# Reading the interface between a minibinder and arsenate reductase

The target, arsenate reductase from Carnobacterium: MLNFYEHKLCSTCRKGRKWLKNNAIEFQTIDMIAQPPSKEQLIAWMTASDLPVSRFFNGKGNRYRELNLKDHLSDMTIEAAAEILSTDGMLIKRPLITDGSKITLGFNEEDFEKEWLK

The starting binder, 71 residues long: SIKEIEKEIKILKKELKALMKILEKLARELKKTKDKEEKFKLLVQIFKVLGKMDYKELVMKDLKEQIKEAQ

Folding the sequences together gives this model.
């Protein structure tokens, strides 16, 4: 059973749900605004993934680039990043899909095929 | 109705302009700030503003799609 963290108005989340349904993969949705992941859960995901903390931020658009947020995040500890992300689910890259041990962030067909097709 | 949806979009545009001004002020403060702890506090405030802006932009996009489908 996959946990699918989403926001209901997010078009990328809609693509992710459609892909999983088309491939007959079971999942349950979690509204990450109403039920945001805890700081501790975010620390666990970032640690296990070994990805840069910036990958967990919803960081598209001109504002993100103009403020050099990627550079500011590159020096940030996992704990500090998790502190920020736990305050507002809108900040987290979506959809976030997990089976409890591994994750995918956003929508990428190759990543989905690698991680979620058996 | 379409008129009610257009009124909501106008309100969201005003709110986004106000948030943009706050963001610009915070960005200027971030550039001046050298202390790591003060930088982190500014980054927290910046992300809070960005989150609010992203949410309002998503709602506005959805409202625009509703108008398009009603026509």

The site combined a hydrophobic patch on the target (Phe57, Leu69, Leu73, Ile84 and Leu91) with neighbors including Arg63, Leu67, Met90 and the loop residues His7 and Leu9. The binder met it mainly through its second helix, with Phe47 against the patch, while its first helix contributed Leu23 and Leu30.

All structures and outcomes here were computed, not measured. Each variant carried substitutions in the binder and was compared with the parent, the best design up to that point.

## L23K, I46N and E57D

Binder Leu23 rested against target Arg63 and Leu67, Ile46 grazed target Leu67 and Leu69, and Glu57 formed a salt bridge with target Arg63. The substitutions appeared to leave predicted binding about the same, and the parent was retained.

Asp57 preserved the bridge. Lys23 paired with target Glu66 but also brought its positive charge near Arg63, so gain and penalty may have cancelled.

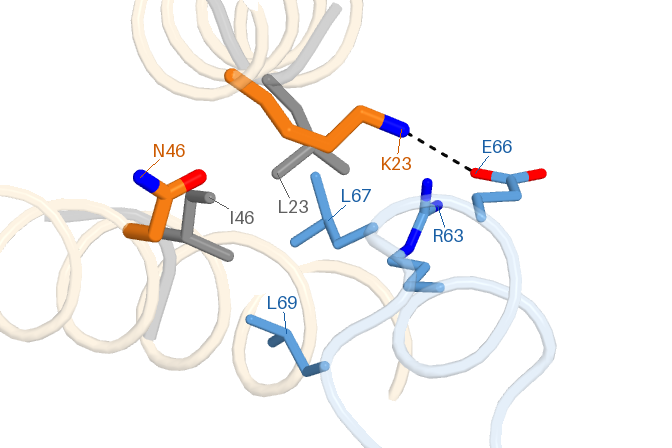
L23K and I46N near target Arg63, Glu66, Leu67 and Leu69, with old side chains gray, new ones orange and target residues blue. Dashes in these pictures mark polar contacts in a single prediction; the description keeps to bonds found in a majority of the models.

## A27L, F47M and K61Y

Binder Phe47 spanned the hydrophobic patch, while Ala27 and Lys61 brushed target Leu67 and Ser11, respectively. The model indicated greatly impaired binding.

Leu27 leaned on target Leu67, but Met47 reached only Phe57 and Leu69, and binder Leu23 lost its contacts. A flexible methionine probably filled the patch less well than the ring, although the other substitutions could have contributed.

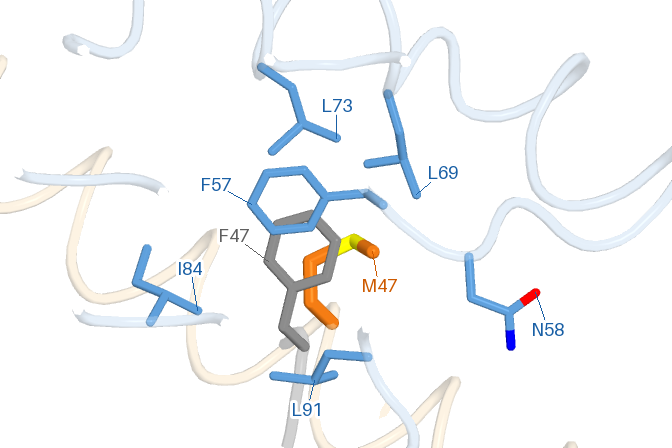
F47M among target Phe57, Leu69, Leu73, Ile84 and Leu91.

## F47M, L50Y and L58S

Besides replacing Phe47, this variant changed binder Leu50, which lay against target Arg63, and Leu58, which skimmed target His7, Leu9, Met90 and Arg94. For predicted binding, the combination was detrimental.

Met47 missed target Ile84, and Ser58 fell short of Met90 and Arg94. Tyr50 hydrogen-bonded to the backbone of target Lys60, which apparently did not make up for the lost hydrophobic coverage.

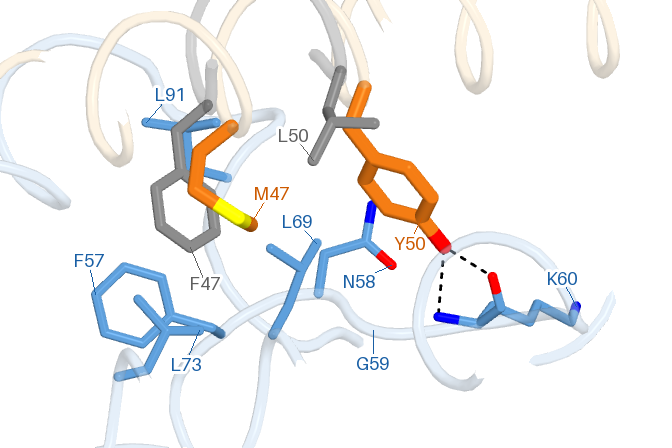
F47M and L50Y near target Phe57, Asn58, Lys60 and Leu91.

## E4A, D54A and D62H

Binder Asp54 hydrogen-bonded to target Asn58, touched Met90 and formed a salt bridge with Arg94. Asp62 met target Leu9, and Glu4 had no lasting partner. This variant's predicted binding was stronger, and it became the parent.

Ala54 kept only the Met90 contact, and His62 stayed on Leu9. Burying a carboxylate strips away its water, so removing charges beside these hydrophobic residues may have outweighed the lost polar bonds. No substitution was tested alone.

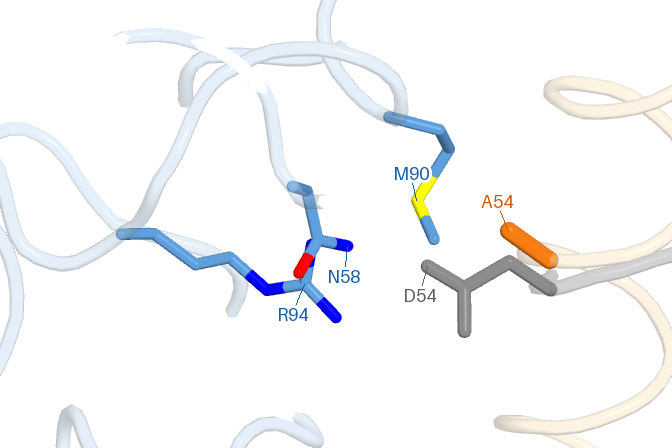
D54A beside target Asn58, Met90 and Arg94.

## V44K and L50I

Binder Val44 now only grazed target Ile84, and Leu50 lay against target Arg63. The pair appeared to improve modelled binding and was carried forward.

Lys44 formed a salt bridge with target Glu83, while Ile50 settled against target Leu91. Binder Lys61 also gained a hydrogen bond to target Ser11. Matching charge to charge and hydrophobe to hydrophobe plausibly helped, though the shares could not be separated.

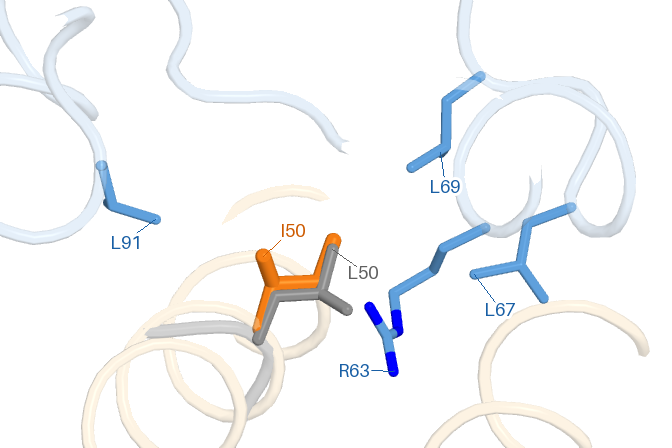
L50I among target Arg63, Leu67, Leu69 and Leu91.

## F40D and F47Y

Binder Phe40 covered target Ala80, Glu83 and Ile84, and Phe47 occupied the patch. The prediction was for much poorer binding.

Asp40 made no lasting contact, and its charge would suit neither Ile84 nor the acidic Glu83. Tyr47 still spanned the patch, but may have paid for carrying a hydroxyl into nonpolar surroundings.

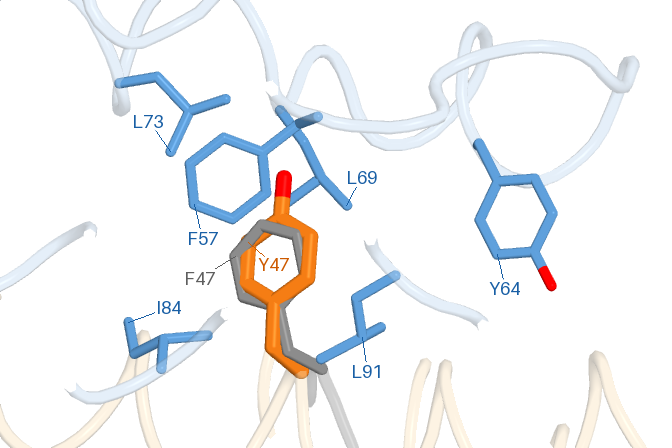
F47Y among target Phe57, Tyr64, Leu73, Ile84 and Leu91.

## K31H, F47I, E57M and K61E

Binder Lys31 had no regular partner, Phe47 filled the patch, Glu57 paired with target Arg63, and Lys61 bonded to target Ser11. In terms of computed binding, the set was strongly detrimental.

His31 bonded to the backbone of target Leu67, and Met57 and Glu61 turned to target Lys60. Ile47 lost target Tyr64. A smaller, branched side chain in the patch, perhaps compounded by the missing Arg63 bridge, was a likely cause.

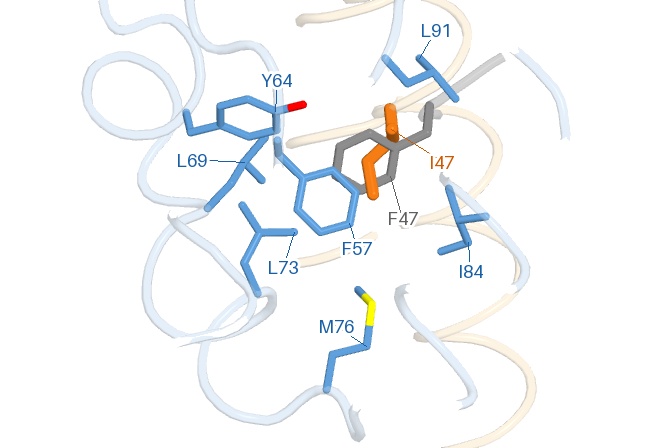
F47I facing target Phe57, Tyr64, Leu73, Ile84 and Leu91.

## F40Y, A54Q and E57K

Binder Phe40 lay over target Ala80, Glu83 and Ile84, Ala54 touched target Met90, and Glu57 paired with target Arg63. Predicted binding was on par with that of the parent, which stayed.

Tyr40 added hydrogen bonds to target Glu83 and the Ala80 backbone, and Gln54 bonded to the backbone of target Asn58. These may have offset the bridge that Lys57 could not form.

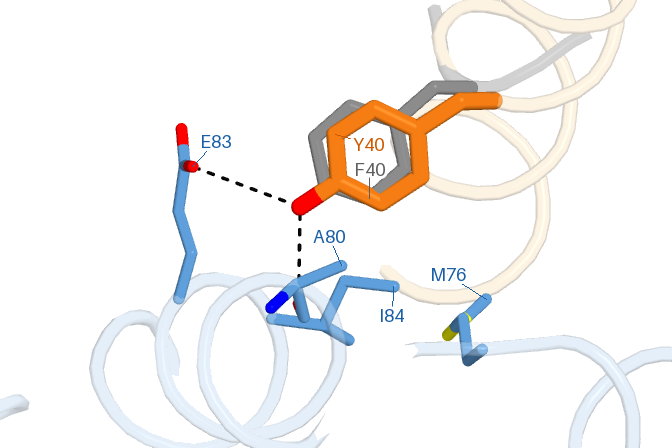
F40Y beside target Met76, Ala80, Glu83 and Ile84.

## E57Q and K61I

Binder Glu57 and Lys61 held polar links to target Arg63 and Ser11, respectively. Replacing them appeared to impair predicted binding.

Neither new side chain engaged the target consistently. Unlike the preceding variant, this one gave up the Arg63 bridge without new hydrogen bonds in return, which may explain the difference.

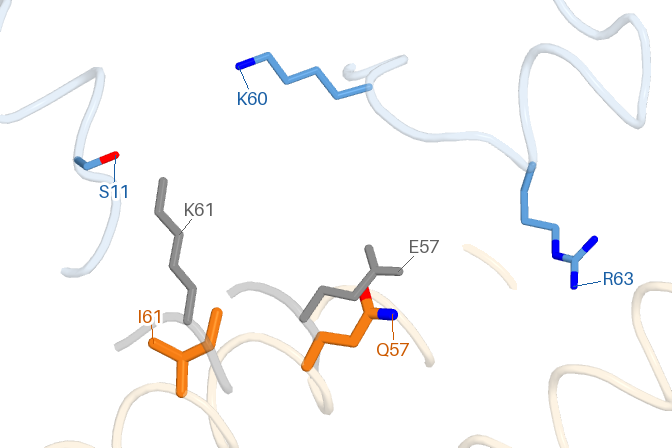
E57Q and K61I near target Ser11, Lys60 and Arg63.

## I50Y, G51L and E65W

Binder Ile50 touched target Leu91, Gly51 sat close to target Asp88, Met90 and Leu91, and Glu65 paired with target Arg14. The model reported reduced binding.

Tyr50 bonded to the backbone of target Asn58 and Leu51 pressed against glycine's former neighbors, but Trp65 lost the bridge. Binder Ala54 and Leu58 also left target Met90, suggesting that the added bulk displaced the helix.

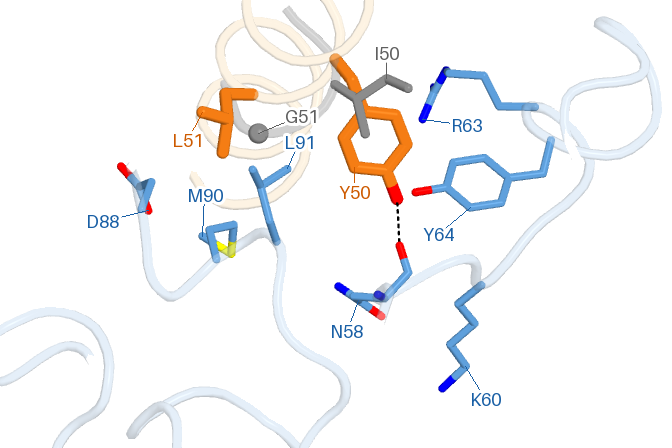
I50Y and G51L near target Asn58, Arg63, Asp88, Met90 and Leu91.

## F47M, M53F and E57M

Binder Phe47 sat in the patch, while Met53 and Glu57 both engaged target Arg63. For modelled binding, these substitutions were unfavorable.

Phe53 kept its contact, but Met57 lost the bridge and Met47 no longer reached target Leu73. Methionine again seemed an incomplete replacement for the ring.

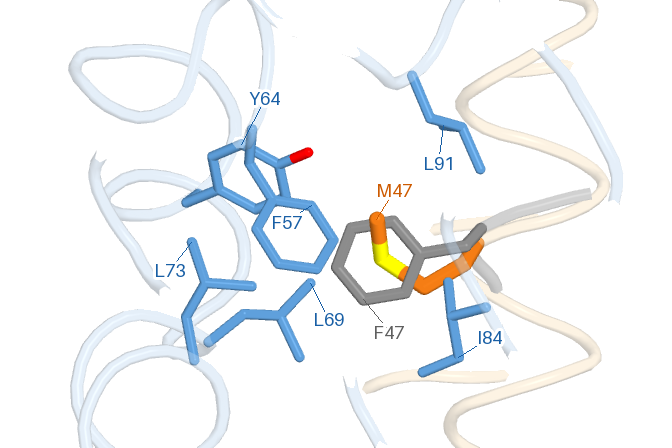
F47M among target Phe57, Tyr64, Leu73, Ile84 and Leu91.

## F47M, I50V and G51K

Binder Phe47, Ile50 and Gly51 clustered around target Leu91. This variant's predicted binding was far weaker than the parent's.

The model could not place the binder reliably, so no contacts could be read. Shrinking two hydrophobic side chains while putting a long, charged one into a tight space may have disrupted the fit.

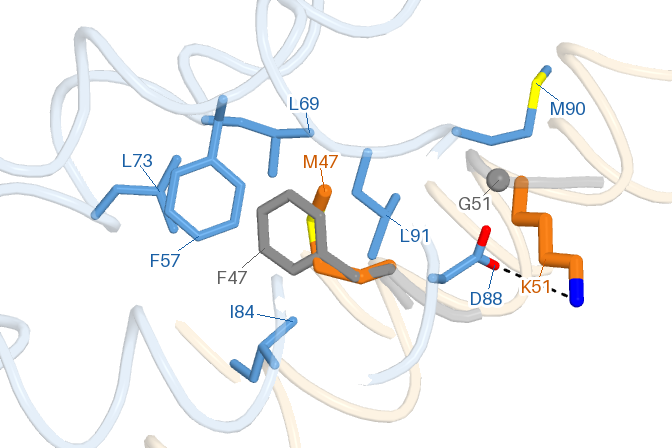
F47M and G51K with target Phe57, Asp88, Met90 and Leu91.

## K7E, I11K, M20Q and L42I

Of binder Lys7, Ile11, Met20 and Leu42, only Met20 approached the target, brushing Arg63. The substitutions appeared to have little effect on predicted binding and were not kept.

Gln20 brushed the same arginine and the others remained uninvolved, consistent with positions that contributed little to the interface.

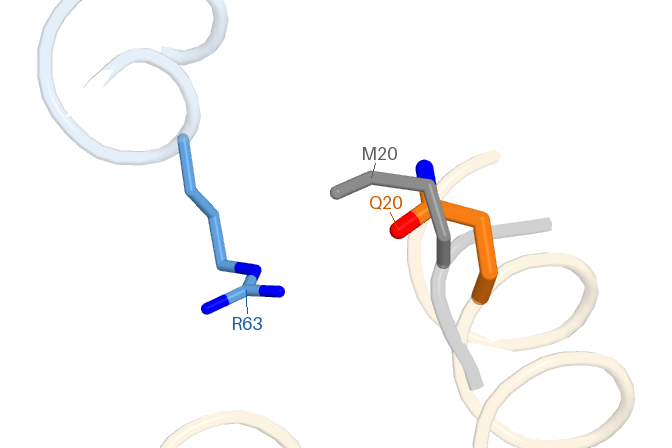
M20Q near target Arg63.

## A27R and V59I

Binder Ala27 nestled against target Leu67, and Val59 skimmed target Leu9. The computation gave poorer binding.

Ile59 behaved much like valine, whereas Arg27 lost the Leu67 contact. A long, charged side chain probably suited that nonpolar spot poorly.

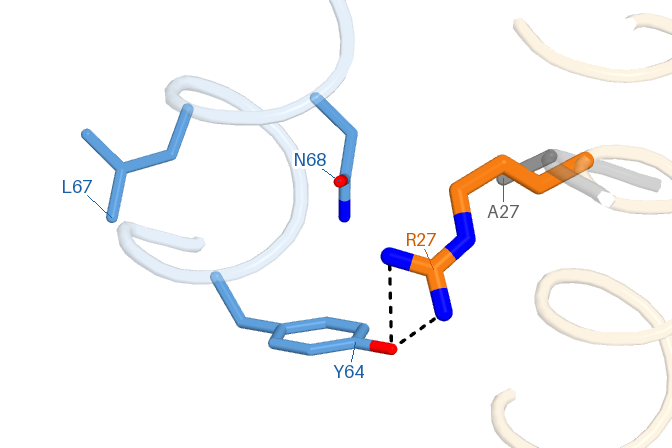
A27R near target Tyr64, Leu67 and Asn68.

## I11S, M20Q and L58M

Binder Ile11 had no settled partner, Met20 grazed target Arg63, and Leu58 now lay against target His7, Leu9 and Met90. For predicted binding, the set was roughly neutral, and the parent stood.

Met58 kept leucine's partners, suggesting that a similar hydrophobe could serve there. Binder Lys61 lost its bond to target Ser11 without evident cost.

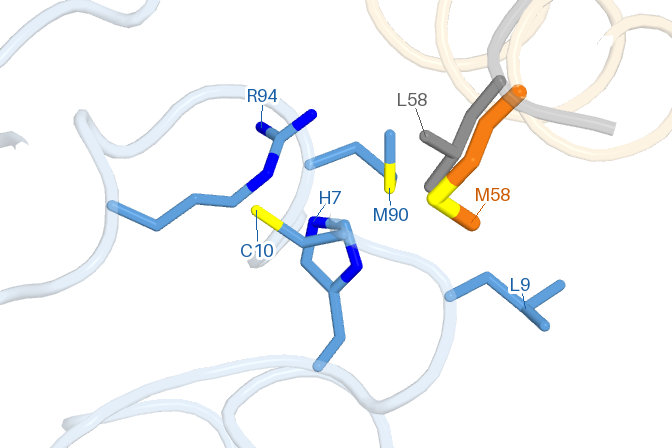
L58M beside target His7, Leu9 and Met90.

## F40W and A54T

Binder Phe40 covered target Ala80, Glu83 and Ile84, and Ala54 met target Met90. Computed binding was comparable to the parent's, so neither substitution was adopted.

Both new residues kept those contacts, although binder Lys44 lost its bridge to target Glu83. Position 40 seemed to have room for a larger ring.

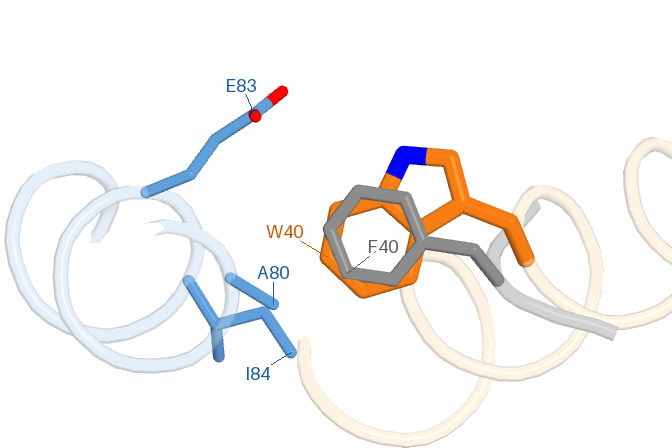
F40W over target Ala80, Glu83 and Ile84.

## L23M, G51P and Y55W

Binder Leu23 rested on target Arg63 and Leu67, Gly51 lay near target Asp88, Met90 and Leu91, and Tyr55 touched Met90. The substitutions appeared to weaken predicted binding severely.

Met23 only grazed Leu67. Pro51 contacted glycine's neighbors and Trp55 added target Leu9, yet binder Ala54 and Leu58 lost Met90. Proline cannot donate a backbone hydrogen bond and may have distorted the helix, besides crowding the site.

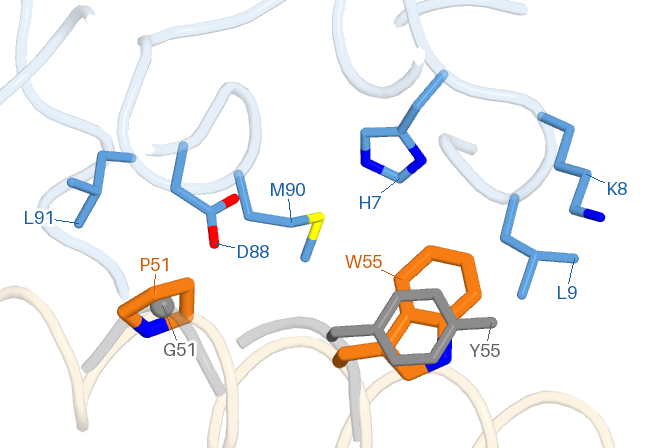
G51P and Y55W near target Leu9, Asp88, Met90 and Leu91.

## K44N, I50W and Y55N

Binder Lys44 paired with target Glu83, Ile50 touched target Leu91, and Tyr55 met target Met90. The model pointed to diminished binding.

Asn44 lost the bridge and Asn55 stayed on Met90. Trp50 spread across target Gly59, Arg63, Tyr64, Leu69 and Leu91. As with tyrosine there, broader contact brought no overall gain, perhaps because the ring was too bulky.

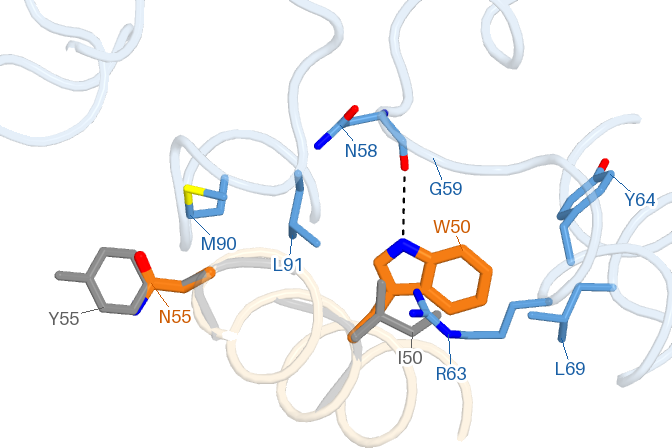
I50W and Y55N near target Arg63, Tyr64, Met90 and Leu91.

## E24R, K39Q, Y55E and K61Q

Binder Glu24 and Lys39 had no persistent partners, Tyr55 touched target Met90, and Lys61 bonded to target Ser11. For predicted binding, the combination was beneficial, and it became the parent.

Arg24 formed a salt bridge with target Glu66, Gln39 brushed target His72, and Glu55 kept the Met90 contact. Gln61 merely grazed Ser11. The new charge pair was a plausible contributor, but was not isolated.

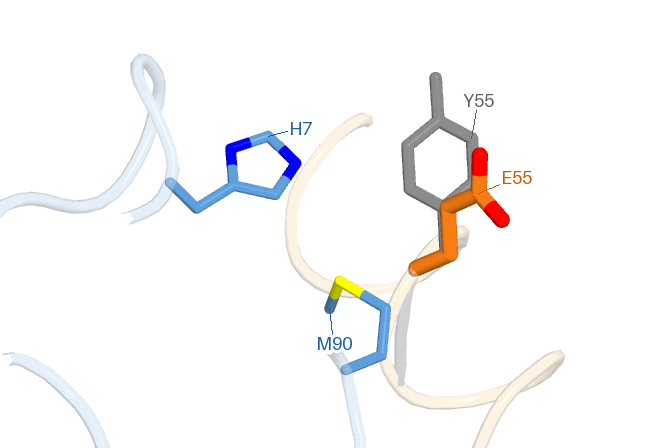
Y55E beside target His7 and Met90.

## The resulting design

That last variant was the best overall, combining E4A, E24R, K39Q, V44K, L50I, D54A, Y55E, K61Q and D62H. Its predicted binding was far better than the starting binder's, and its interface was modelled with confidence.

Its sequence: SIKAIEKEIKILKKELKALMKILRKLARELKKTKDKEEQFKLLKQIFKVIGKMAEKELVMQHLKEQIKEAQ

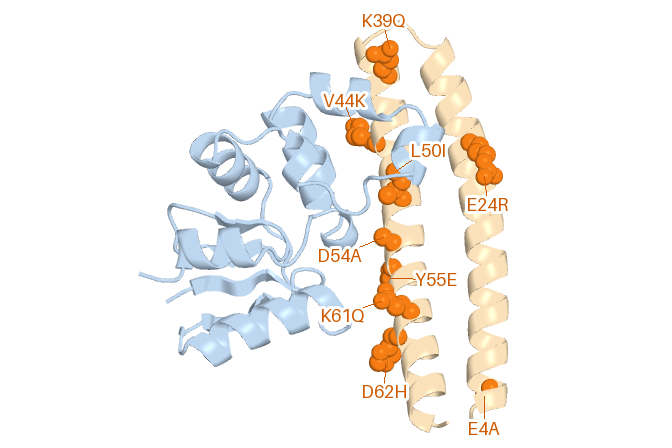
The whole final complex, with the target pale blue, the binder pale orange and side chains that differ from the start as orange spheres.

## What the predictions favor

The predictions favored a hydrophobic center, with binder Phe47 against target Phe57, Leu73, Ile84 and Leu91, and a compact Ile50 beside it. Around these, they favored an aromatic ring at binder position 40 over target Ala80 and Ile84, an uncharged residue at 54 by Met90, and leucine or methionine at 58 by His7 and Leu9. Binder Leu23 and Ala27 covered target Leu67, while Leu30 and Leu43 covered His72.

At the rim, the preferred design matched charges: binder Arg24 with target Glu66, Lys44 with Glu83, Glu57 with Arg63, and Glu65 with Arg14. Individual salt bridges were sometimes dispensable.

Every variant that replaced binder Phe47 or Gly51, or put a ring at 50, was predicted to bind worse, as were those with aspartate at 40 or arginine at 27. Because substitutions always came in groups, the repeated patterns are the firmest guide: keep phenylalanine in the patch and avoid bulk at binder positions 50 and 51.